Nanobody edits at the surface of DNA-binding protein VF530

The nanobody covers a largely acidic surface of DNA-binding protein VF530, where carboxylates from a helix and a nearby loop flank a patch of phenylalanine and proline. All structures and effects described here come from computation, and none has been measured experimentally.

Target sequence: MMTEEERIELQKNNPLHGLKMETMLQELVDFYGWDILDAAMRFNCFHTKPTIASSVKYLKKTDWAREKVENFYLYRFKRMPRASEEEYQLPPRARTFRHGLEPKEPMELTVESILKSQAKAASAHKARSSGQNKNRRRPRD

Starting nanobody, numbered sequentially along the chain: QLQLVESGGGLVQAGGSMRLSCAASRNITAFEMGWHRQAPGKQRELVAKILFGKTNYADSVKGRFTISRDNTKNTVYLQMNSLKVEDTAVYYCAAYQKALRESYWGQGTQVTVSS

Co-folded model of the target and the binder:
Amino acid sequence: MMTEEERIELQKNNPLHGLKMETMLQELVDFYGWDILDAAMRFNCFHTKPTIASSVKYLKKTDWAREKVENFYLYRFKRMPRASEEEYQLPPRARTFRHGLEPKEPMELTVESILKSQAKAASAHKARSSGQNKNRRRPRD
Amino acid sequence: QLQLVESGGGLVQAGGSMRLSCAASRNITAFEMGWHRQAPGKQRELVAKILFGKTNYADSVKGRFTISRDNTKNTVYLQMNSLKVEDTAVYYCAAYQKALRESYWGQGTQVTVSS
């Protein structure tokens, strides 16, 4: 079990540690552009006349949206190791990372690759639901 | 908009070392940063580039030059060791912004290697 002191120290290895939301979003926009971010997040403020200022305003008011962008920053942009099941339940900024991790190139993304990935995830969810139903035995009269 | 200012150039003896700096006017984390050079009568050529820890070097400088950056200072460096007369050129800092497909250039700094 990790002590509070150990947790505080390892949180400093989180790329989000001390990172202003404006800076986080600016880095994502500089690399991916608004079109890719809109496809990934599907927020109206990323689609209609997007600006850093208007988007930060939205993210400051909307926890689930902010965390969606923060997860994208950690795992797609910085390519940090996948969080354990326990750590994943924490807000992205509260997660810990071991010492010595080096930055990696951001994941190459296109609007097309994002849409394909979203469609694949939807199909997998649907197939899992159908499989559960197919395995049930029906009662007989 | 991104502004780049080079410094650290000058005169150096062959076999010597020199470090160039490039100060950026804002955060460069998501930019591909690079150094190019142009010798008299030659076309500008890539010397080194860096993006998210990945570096690439021209064959003529491999093992002698090292590109690095400090994103907290918005600064990129070129450490030049074992300098040769053929390294004499104007060195330019460049930034490439992938999302906008735009390049930004500094005004250059002269490096002169004397025998």
């Amino acid at each position: 079990m990790m002590t509070e002191e150990e947790r505080i120290e390892l949180q400093k290895n989180n790329p989000l540690h001390g990172l202003k939301m404006e800076t986080m979003l600016q880095e994502l926009v500089d690399f991916y552009g608004w079109d890719i971010l809109d496809a990934a997040m599907r927020f109206n403020c990323f689609h209609t006349k997007p600006t850093i200022a208007s988007s930060v305003k939205y993210l400051k008011k909307t926890d689930w949206a902010r965390e969606k962008v923060e997860n994208f920053y950690l795992y797609r942009f910085k390519r940090m190791p996948r969080a354990s099941e326990e750590e994943y339940q924490l807000p992205p900024r509260a997660r810990t990372f071991r010492h010595g991790l080096e930055p990696k190139e951001p994941m190459e993304l296109t609007v097309e690759s994002i849409l394909k990935s979203q469609a694949k995830a939807a199909s997998a969810h649907k197939a899992r639901s159908s499989g559960q139903n197919k395995n049930r035995r029906r009662p007989r009269d | 908009q991104l502004q780049l200012v080079e410094s650290g150039g000058g005169l150096v003896q062959a076999g010597g070392s020199m470090r160039l700096s490039c100060a950026a006017s804002r955060n460069i984390t998501a930019f591909e940063m690079g150094w190019h050079r142009q010798a008299p009568g030659k076309q500008r050529e890539l010397v080194a580039k860096i993006l998210f820890g990945k570096t690439n070097y021209a064959d003529s400088v491999k093992g002698r030059f090292t590109i690095s950056r400090d994103n907290t200072k918005n600064t990129v460096y070129l450490q030049m060791n074992s300098l040769k007369v053929e390294d004499t050129a104007v060195y330019y800092c460049a930034a490439y912004q992938k999302a906008l497909r735009e390049s930004y250039w500094g005004q250059g700094t002269q490096v002169t290697v004397s025998s």

In the starting model, the binder's CDR1 lies along target Glu27, Asp30 and Phe31. CDR2 meets target Phe31, Phe77, Glu105 and Pro106, while CDR3 reaches target Asp30, Phe31 and Glu108. Each variant is made from, and compared with, the best design so far, called the working design. All edits are in the binder.

The CDR2 edit p.Phe52Trp is predicted to be severely damaging. Binder Phe52 rests against target Phe31, Phe77 and Pro106, whereas the variant has no reliable binding position. The larger indole may not fit this hydrophobic patch.

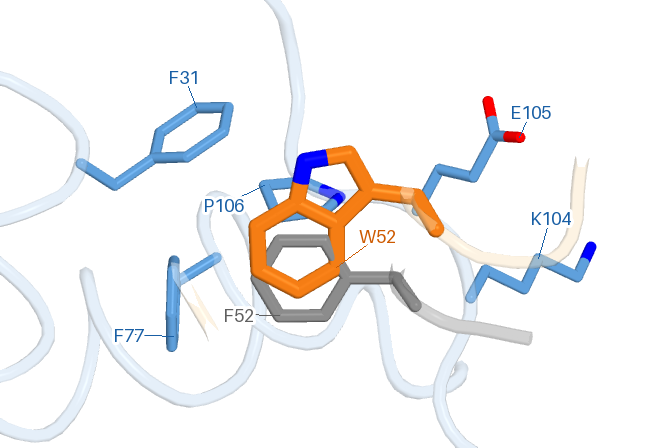
The p.Phe52Trp edit near target Phe31, Phe77 and Pro106, with the old side chain gray, the new one orange and target residues blue. Throughout, dashed lines are the polar contacts of just the one model drawn; the description keeps to bonds found in a majority of the models.

Combining p.Phe52Gly with p.Ala99Lys in CDR3 gives a far poorer predicted binder. Glycine removes the ring from that patch, and lysine adds length and charge where alanine only grazes target residues 29 to 33. Either could explain why no dependable complex emerges.

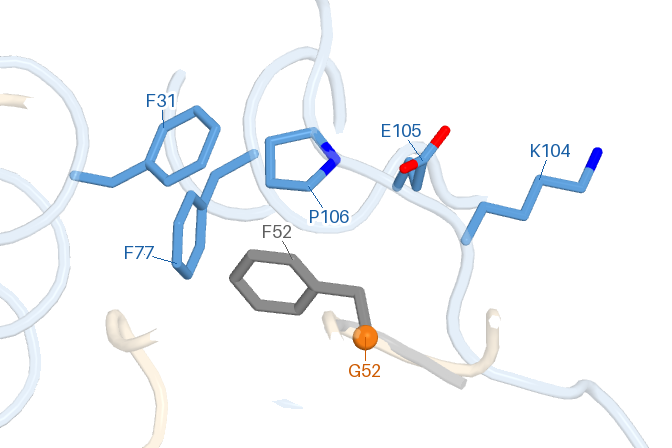
The p.Phe52Gly edit, overlaid on the earlier pose, near target Phe31, Phe77 and Pro106.

The CDR3 variant p.Gln97Arg with p.Lys98Thr is predicted to bind much worse. Binder Gln97 hydrogen-bonds to target Asp30, and Lys98 touches target Phe31 and forms a salt bridge with Glu108. The variant's placement is uncertain, but uncharged threonine cannot keep that bridge.

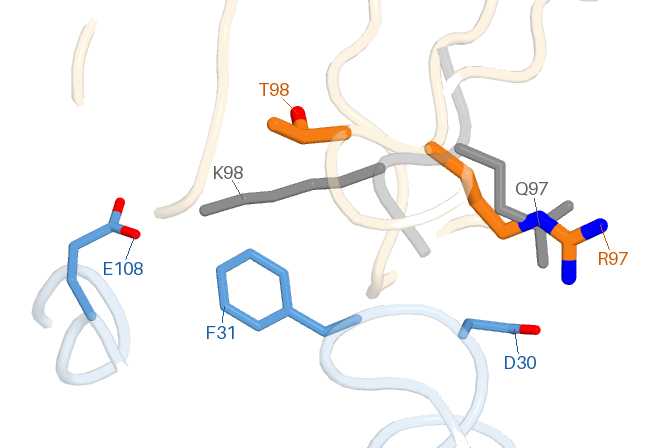
The p.Gln97Arg and p.Lys98Thr edits, overlaid on the earlier pose, with target Asp30, Phe31 and Glu108.

Together, p.Thr29Gly in CDR1 and p.Leu100Thr in CDR3 are predicted to be highly damaging. Binder Thr29 hydrogen-bonds to target Glu27, while Leu100 has no stable partner. Glycine would remove that hydroxyl and might loosen CDR1, although the variant cannot be positioned well enough to tell.

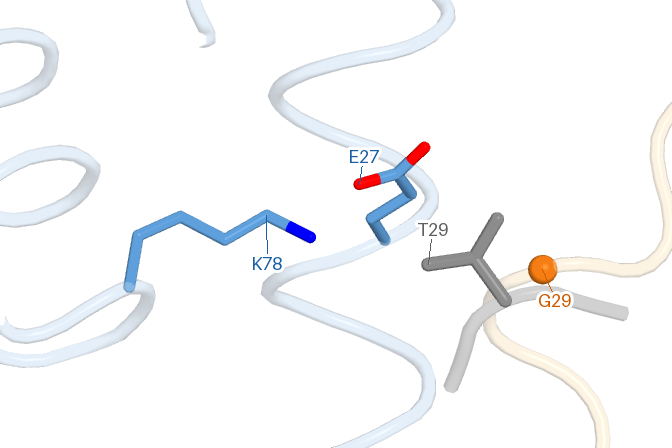
The p.Thr29Gly edit beside target Glu27 and Lys78.

The CDR1 edit p.Phe31Leu is predicted to be advantageous and enters the working design. Leucine lies against target Asp30, as phenylalanine did. Nearby, binder Arg26 gains packing with target Gln26 and binder Gln97 with target Asp30, while binder Ala30 loses it with target Asp30 and Phe31. The smaller side chain seems to help by letting its neighbours resettle.

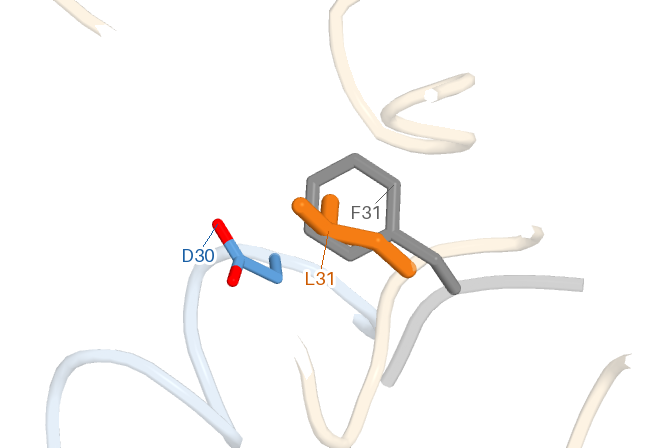
The p.Phe31Leu edit beside target Asp30.

With p.Ala30Ser in CDR1 and p.Tyr96His in CDR3, predicted binding is far worse. Binder Ala30 now touches target Glu27 and Phe77, and Tyr96 makes no lasting contact. The model settles on no clear arrangement. A hydroxyl may be unwelcome beside the target's ring, or the tyrosine may support the binder's own loop.

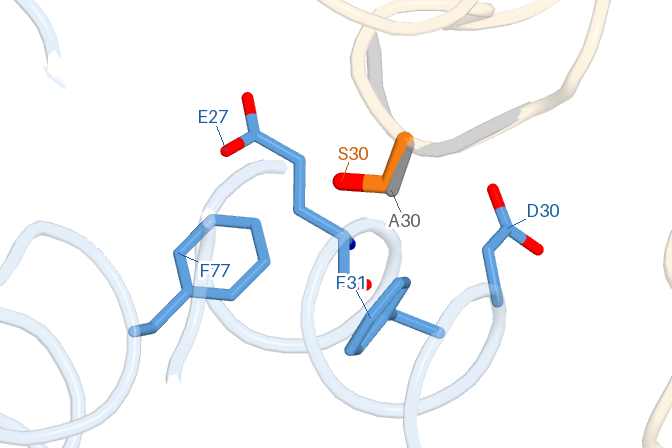
The p.Ala30Ser edit, overlaid on the earlier pose, among target Glu27, Asp30, Phe31 and Phe77.

The CDR1 pair p.Thr29Val and p.Leu31Asn makes a much poorer predicted binder. The old residues contact target Glu27 and Asp30, respectively, and the new contacts cannot be assigned reliably. Losing a hydroxyl beside the glutamate or making position 31 polar could each be responsible.

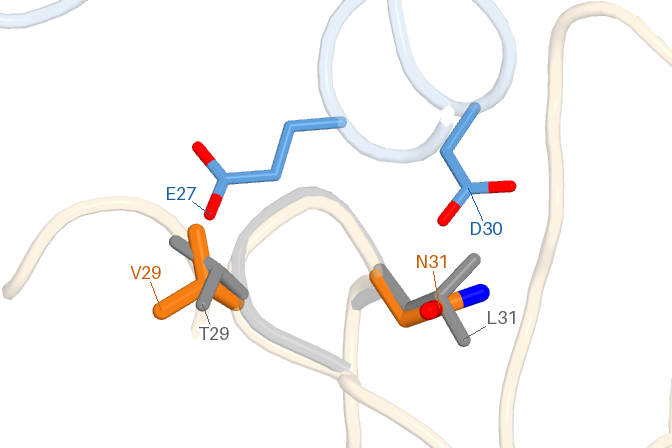
The p.Thr29Val and p.Leu31Asn edits, overlaid on the earlier pose, with target Glu27 and Asp30.

Introducing p.Ala30Lys with p.Ala99Trp is predicted to be severely damaging. Binder Ala30 sits against target Glu27 and Phe77, and binder Ala99 against target Tyr32. Both replacements are much larger, so crowding may explain the lack of a credible bound structure.

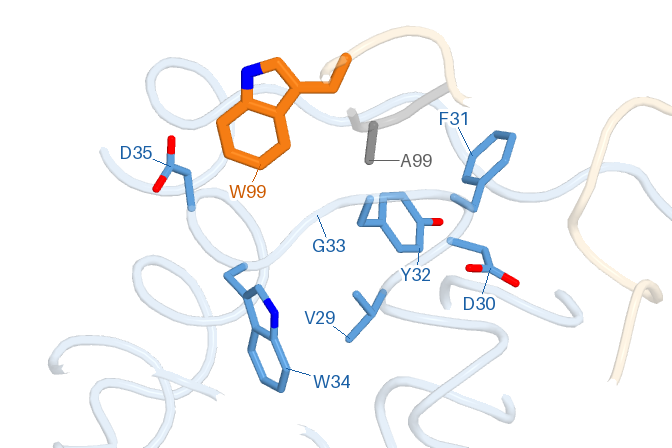
The p.Ala99Trp edit, overlaid on the earlier pose, along target Val29 to Asp35.

The CDR2 variant p.Leu51Tyr with p.Gly53Ser is predicted to bind better, and both edits are carried forward. Neither old residue engages the target consistently. Now Tyr51 meets target Phe31, and Ser53 forms hydrogen bonds with target Glu105, including through the backbone. Ring against ring and hydroxyl beside carboxylate are both suitable pairings, though their contributions are not separated.

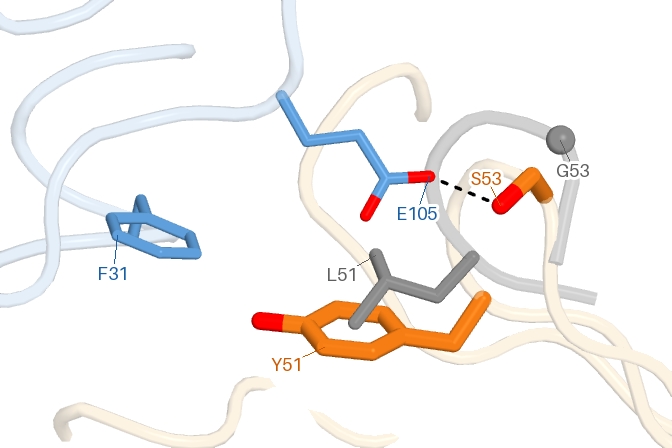
The p.Leu51Tyr and p.Gly53Ser edits with target Phe31 and Glu105.

Pairing p.Ser53Gly with p.Gln97Arg is predicted to be highly damaging. The edits replace hydrogen-bond partners of target Glu105 and Asp30, and the binding position becomes uncertain. Arg97 has now appeared in two poor variants, hinting that its bulk outweighs its complementary charge, but neither isolates it.

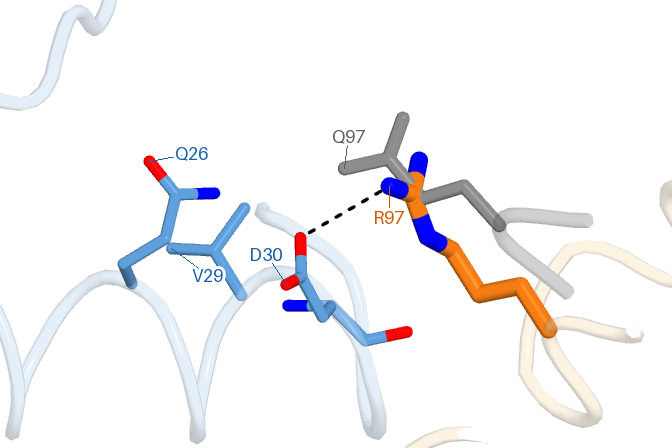
The p.Gln97Arg edit near target Gln26, Val29 and Asp30.

The variant carrying p.Leu31Phe and p.Tyr51Phe is a far poorer predicted binder. Binder position 31 still touches target Asp30, and Phe51 reaches target Glu105 and Pro106 as well as Phe31. However, the nanobody shifts, and its Arg26, Asn27 and Phe52 lose packing with target Gln26, Thr23 and Phe31, respectively. These losses apparently outweigh the local gains.

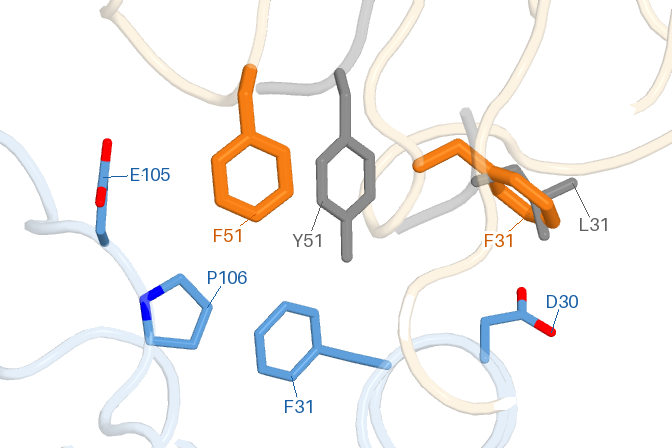
The p.Leu31Phe and p.Tyr51Phe edits with target Asp30, Phe31, Glu105 and Pro106.

With p.Ser53Val and p.Gln97Thr, the nanobody is predicted to bind much worse. Valine has no hydroxyl and loses the hydrogen bonds to target Glu105. Threonine only brushes target Asp30, probably being too short to bond as glutamine does.

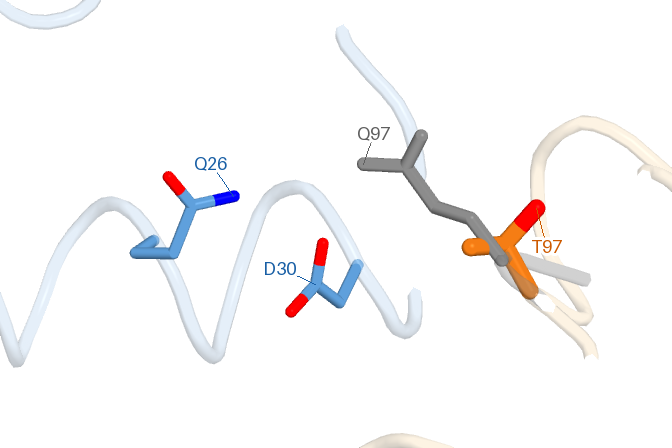
The p.Gln97Thr edit near target Gln26 and Asp30.

The edits p.Tyr51Phe and p.Gln97Ser are jointly predicted to be very damaging. One strips the hydroxyl from the ring beside target Phe31, and the other shortens a hydrogen-bond partner of target Asp30. Without a trustworthy model of the complex, the cause remains open.

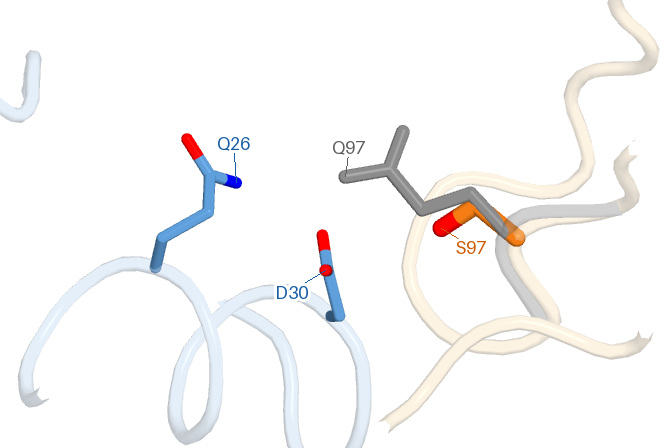
The p.Gln97Ser edit, overlaid on the earlier pose, near target Gln26 and Asp30.

In CDR3, p.Lys98Arg with p.Ala99Gly is predicted to be advantageous, and both join the working design. By this stage Lys98 only skims target Asp30 and Glu108. Arg98 forms a salt bridge with Glu108, lies against target Phe31 and hydrogen-bonds to its backbone. Position 99 gives up contact with target Tyr32, but both new residues make main-chain hydrogen bonds with the backbone of target Asp30. Binder Leu100 also gains contact with target Val29, and binder Ala30 with target Phe77. Arginine's reach and glycine's flexibility may together seat the loop more closely.

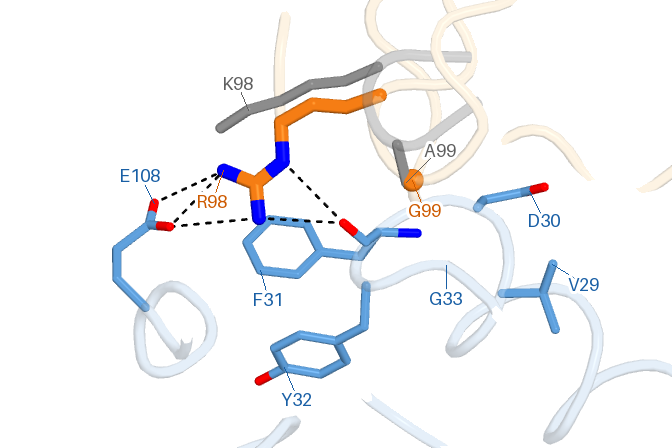
The p.Lys98Arg and p.Ala99Gly edits with target Val29 to Gly33 and Glu108.

The combination of p.Thr29Tyr and p.Leu100Thr is predicted to be tolerated, with essentially no change, and is not retained. Tyr29 keeps contact with target Glu27, adds target Phe77 and hydrogen-bonds to target Lys78, while Thr100 largely loses leucine's contact with target Val29. The gain and loss may cancel.

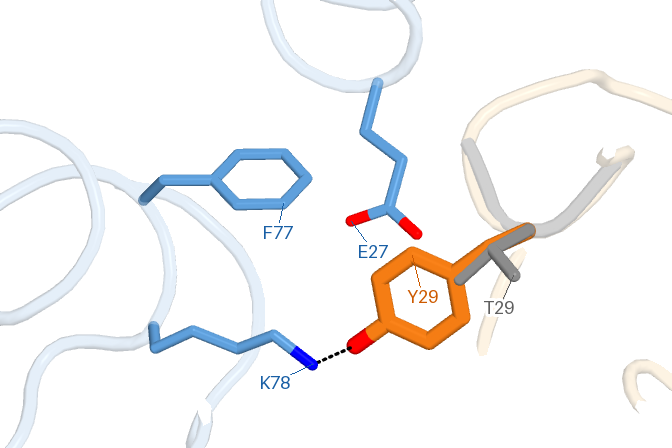
The p.Thr29Tyr edit among target Glu27, Phe77 and Lys78.

Applying p.Ser53Gly with p.Gly99Ala yields a much poorer predicted binder. Binder Ser53 and Gly99 hydrogen-bond to target Glu105 and Asp30, respectively, and the variant has no well-defined placement. Both replacements were present in the starting design, so their cost may depend on the edits adopted since.

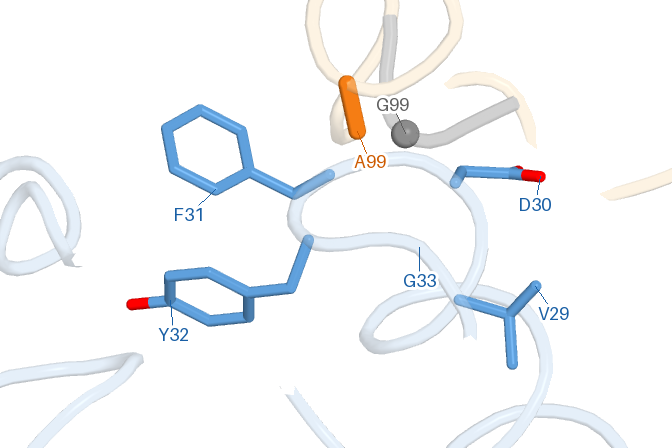
The p.Gly99Ala edit along target Val29 to Gly33.

The variant with p.Asn27Arg in CDR1 and p.Leu100Ile is predicted to bind worse. Arg27 keeps asparagine's contact with target Thr23 and adds a salt bridge to target Glu27, but binder Thr29 loses its contact with that glutamate. Ile100 only grazes target Val29, Gly33 and Trp34. The new charge pair seems not to repay the lost packing.

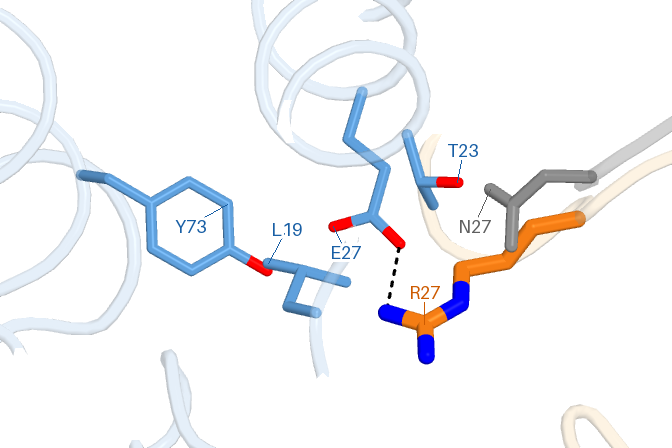
The p.Asn27Arg edit near target Leu19, Thr23, Glu27 and Tyr73.

The best design overall carries p.Phe31Leu, p.Leu51Tyr, p.Gly53Ser, p.Lys98Arg and p.Ala99Gly. It is predicted to bind far better than the starting nanobody, and its interface is modelled with confidence.

Final sequence: QLQLVESGGGLVQAGGSMRLSCAASRNITALEMGWHRQAPGKQRELVAKIYFSKTNYADSVKGRFTISRDNTKNTVYLQMNSLKVEDTAVYYCAAYQRGLRESYWGQGTQVTVSS

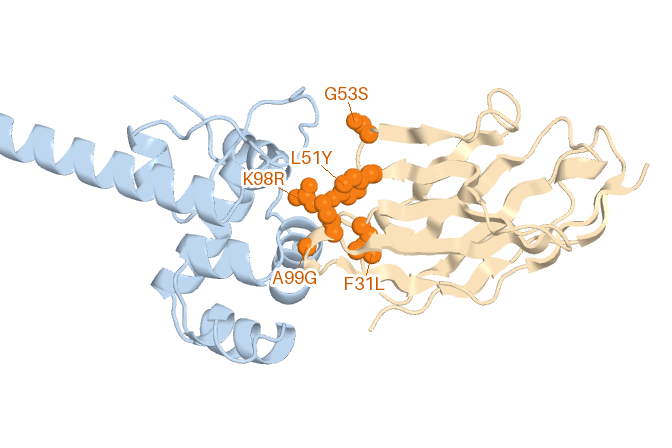
The final complex, with the target pale blue, the binder pale orange and side chains that differ from the start as orange spheres.

The predictions favor a binder that surrounds target Asp30 with a salt bridge from Arg26, packing from Leu31, a hydrogen bond from Gln97 and main-chain bonds from Arg98 and Gly99. They favor aromatic Tyr51 and Phe52 against the patch around target Phe31. On the target's acidic loop, they pair Glu105 with the binder's small, polar Ser53 and basic Lys54, and Glu108 with binder Arg98.

The clearest edit to avoid is tryptophan at binder position 52, and leucine is preferred to phenylalanine at 31. Paired edits also argue, less directly, against replacing Gln97, removing the hydroxyls at 51 and 53, or enlarging residues 30 and 99. Even on this acidic surface, the predictions do not favor added positive charge at the expense of existing packing.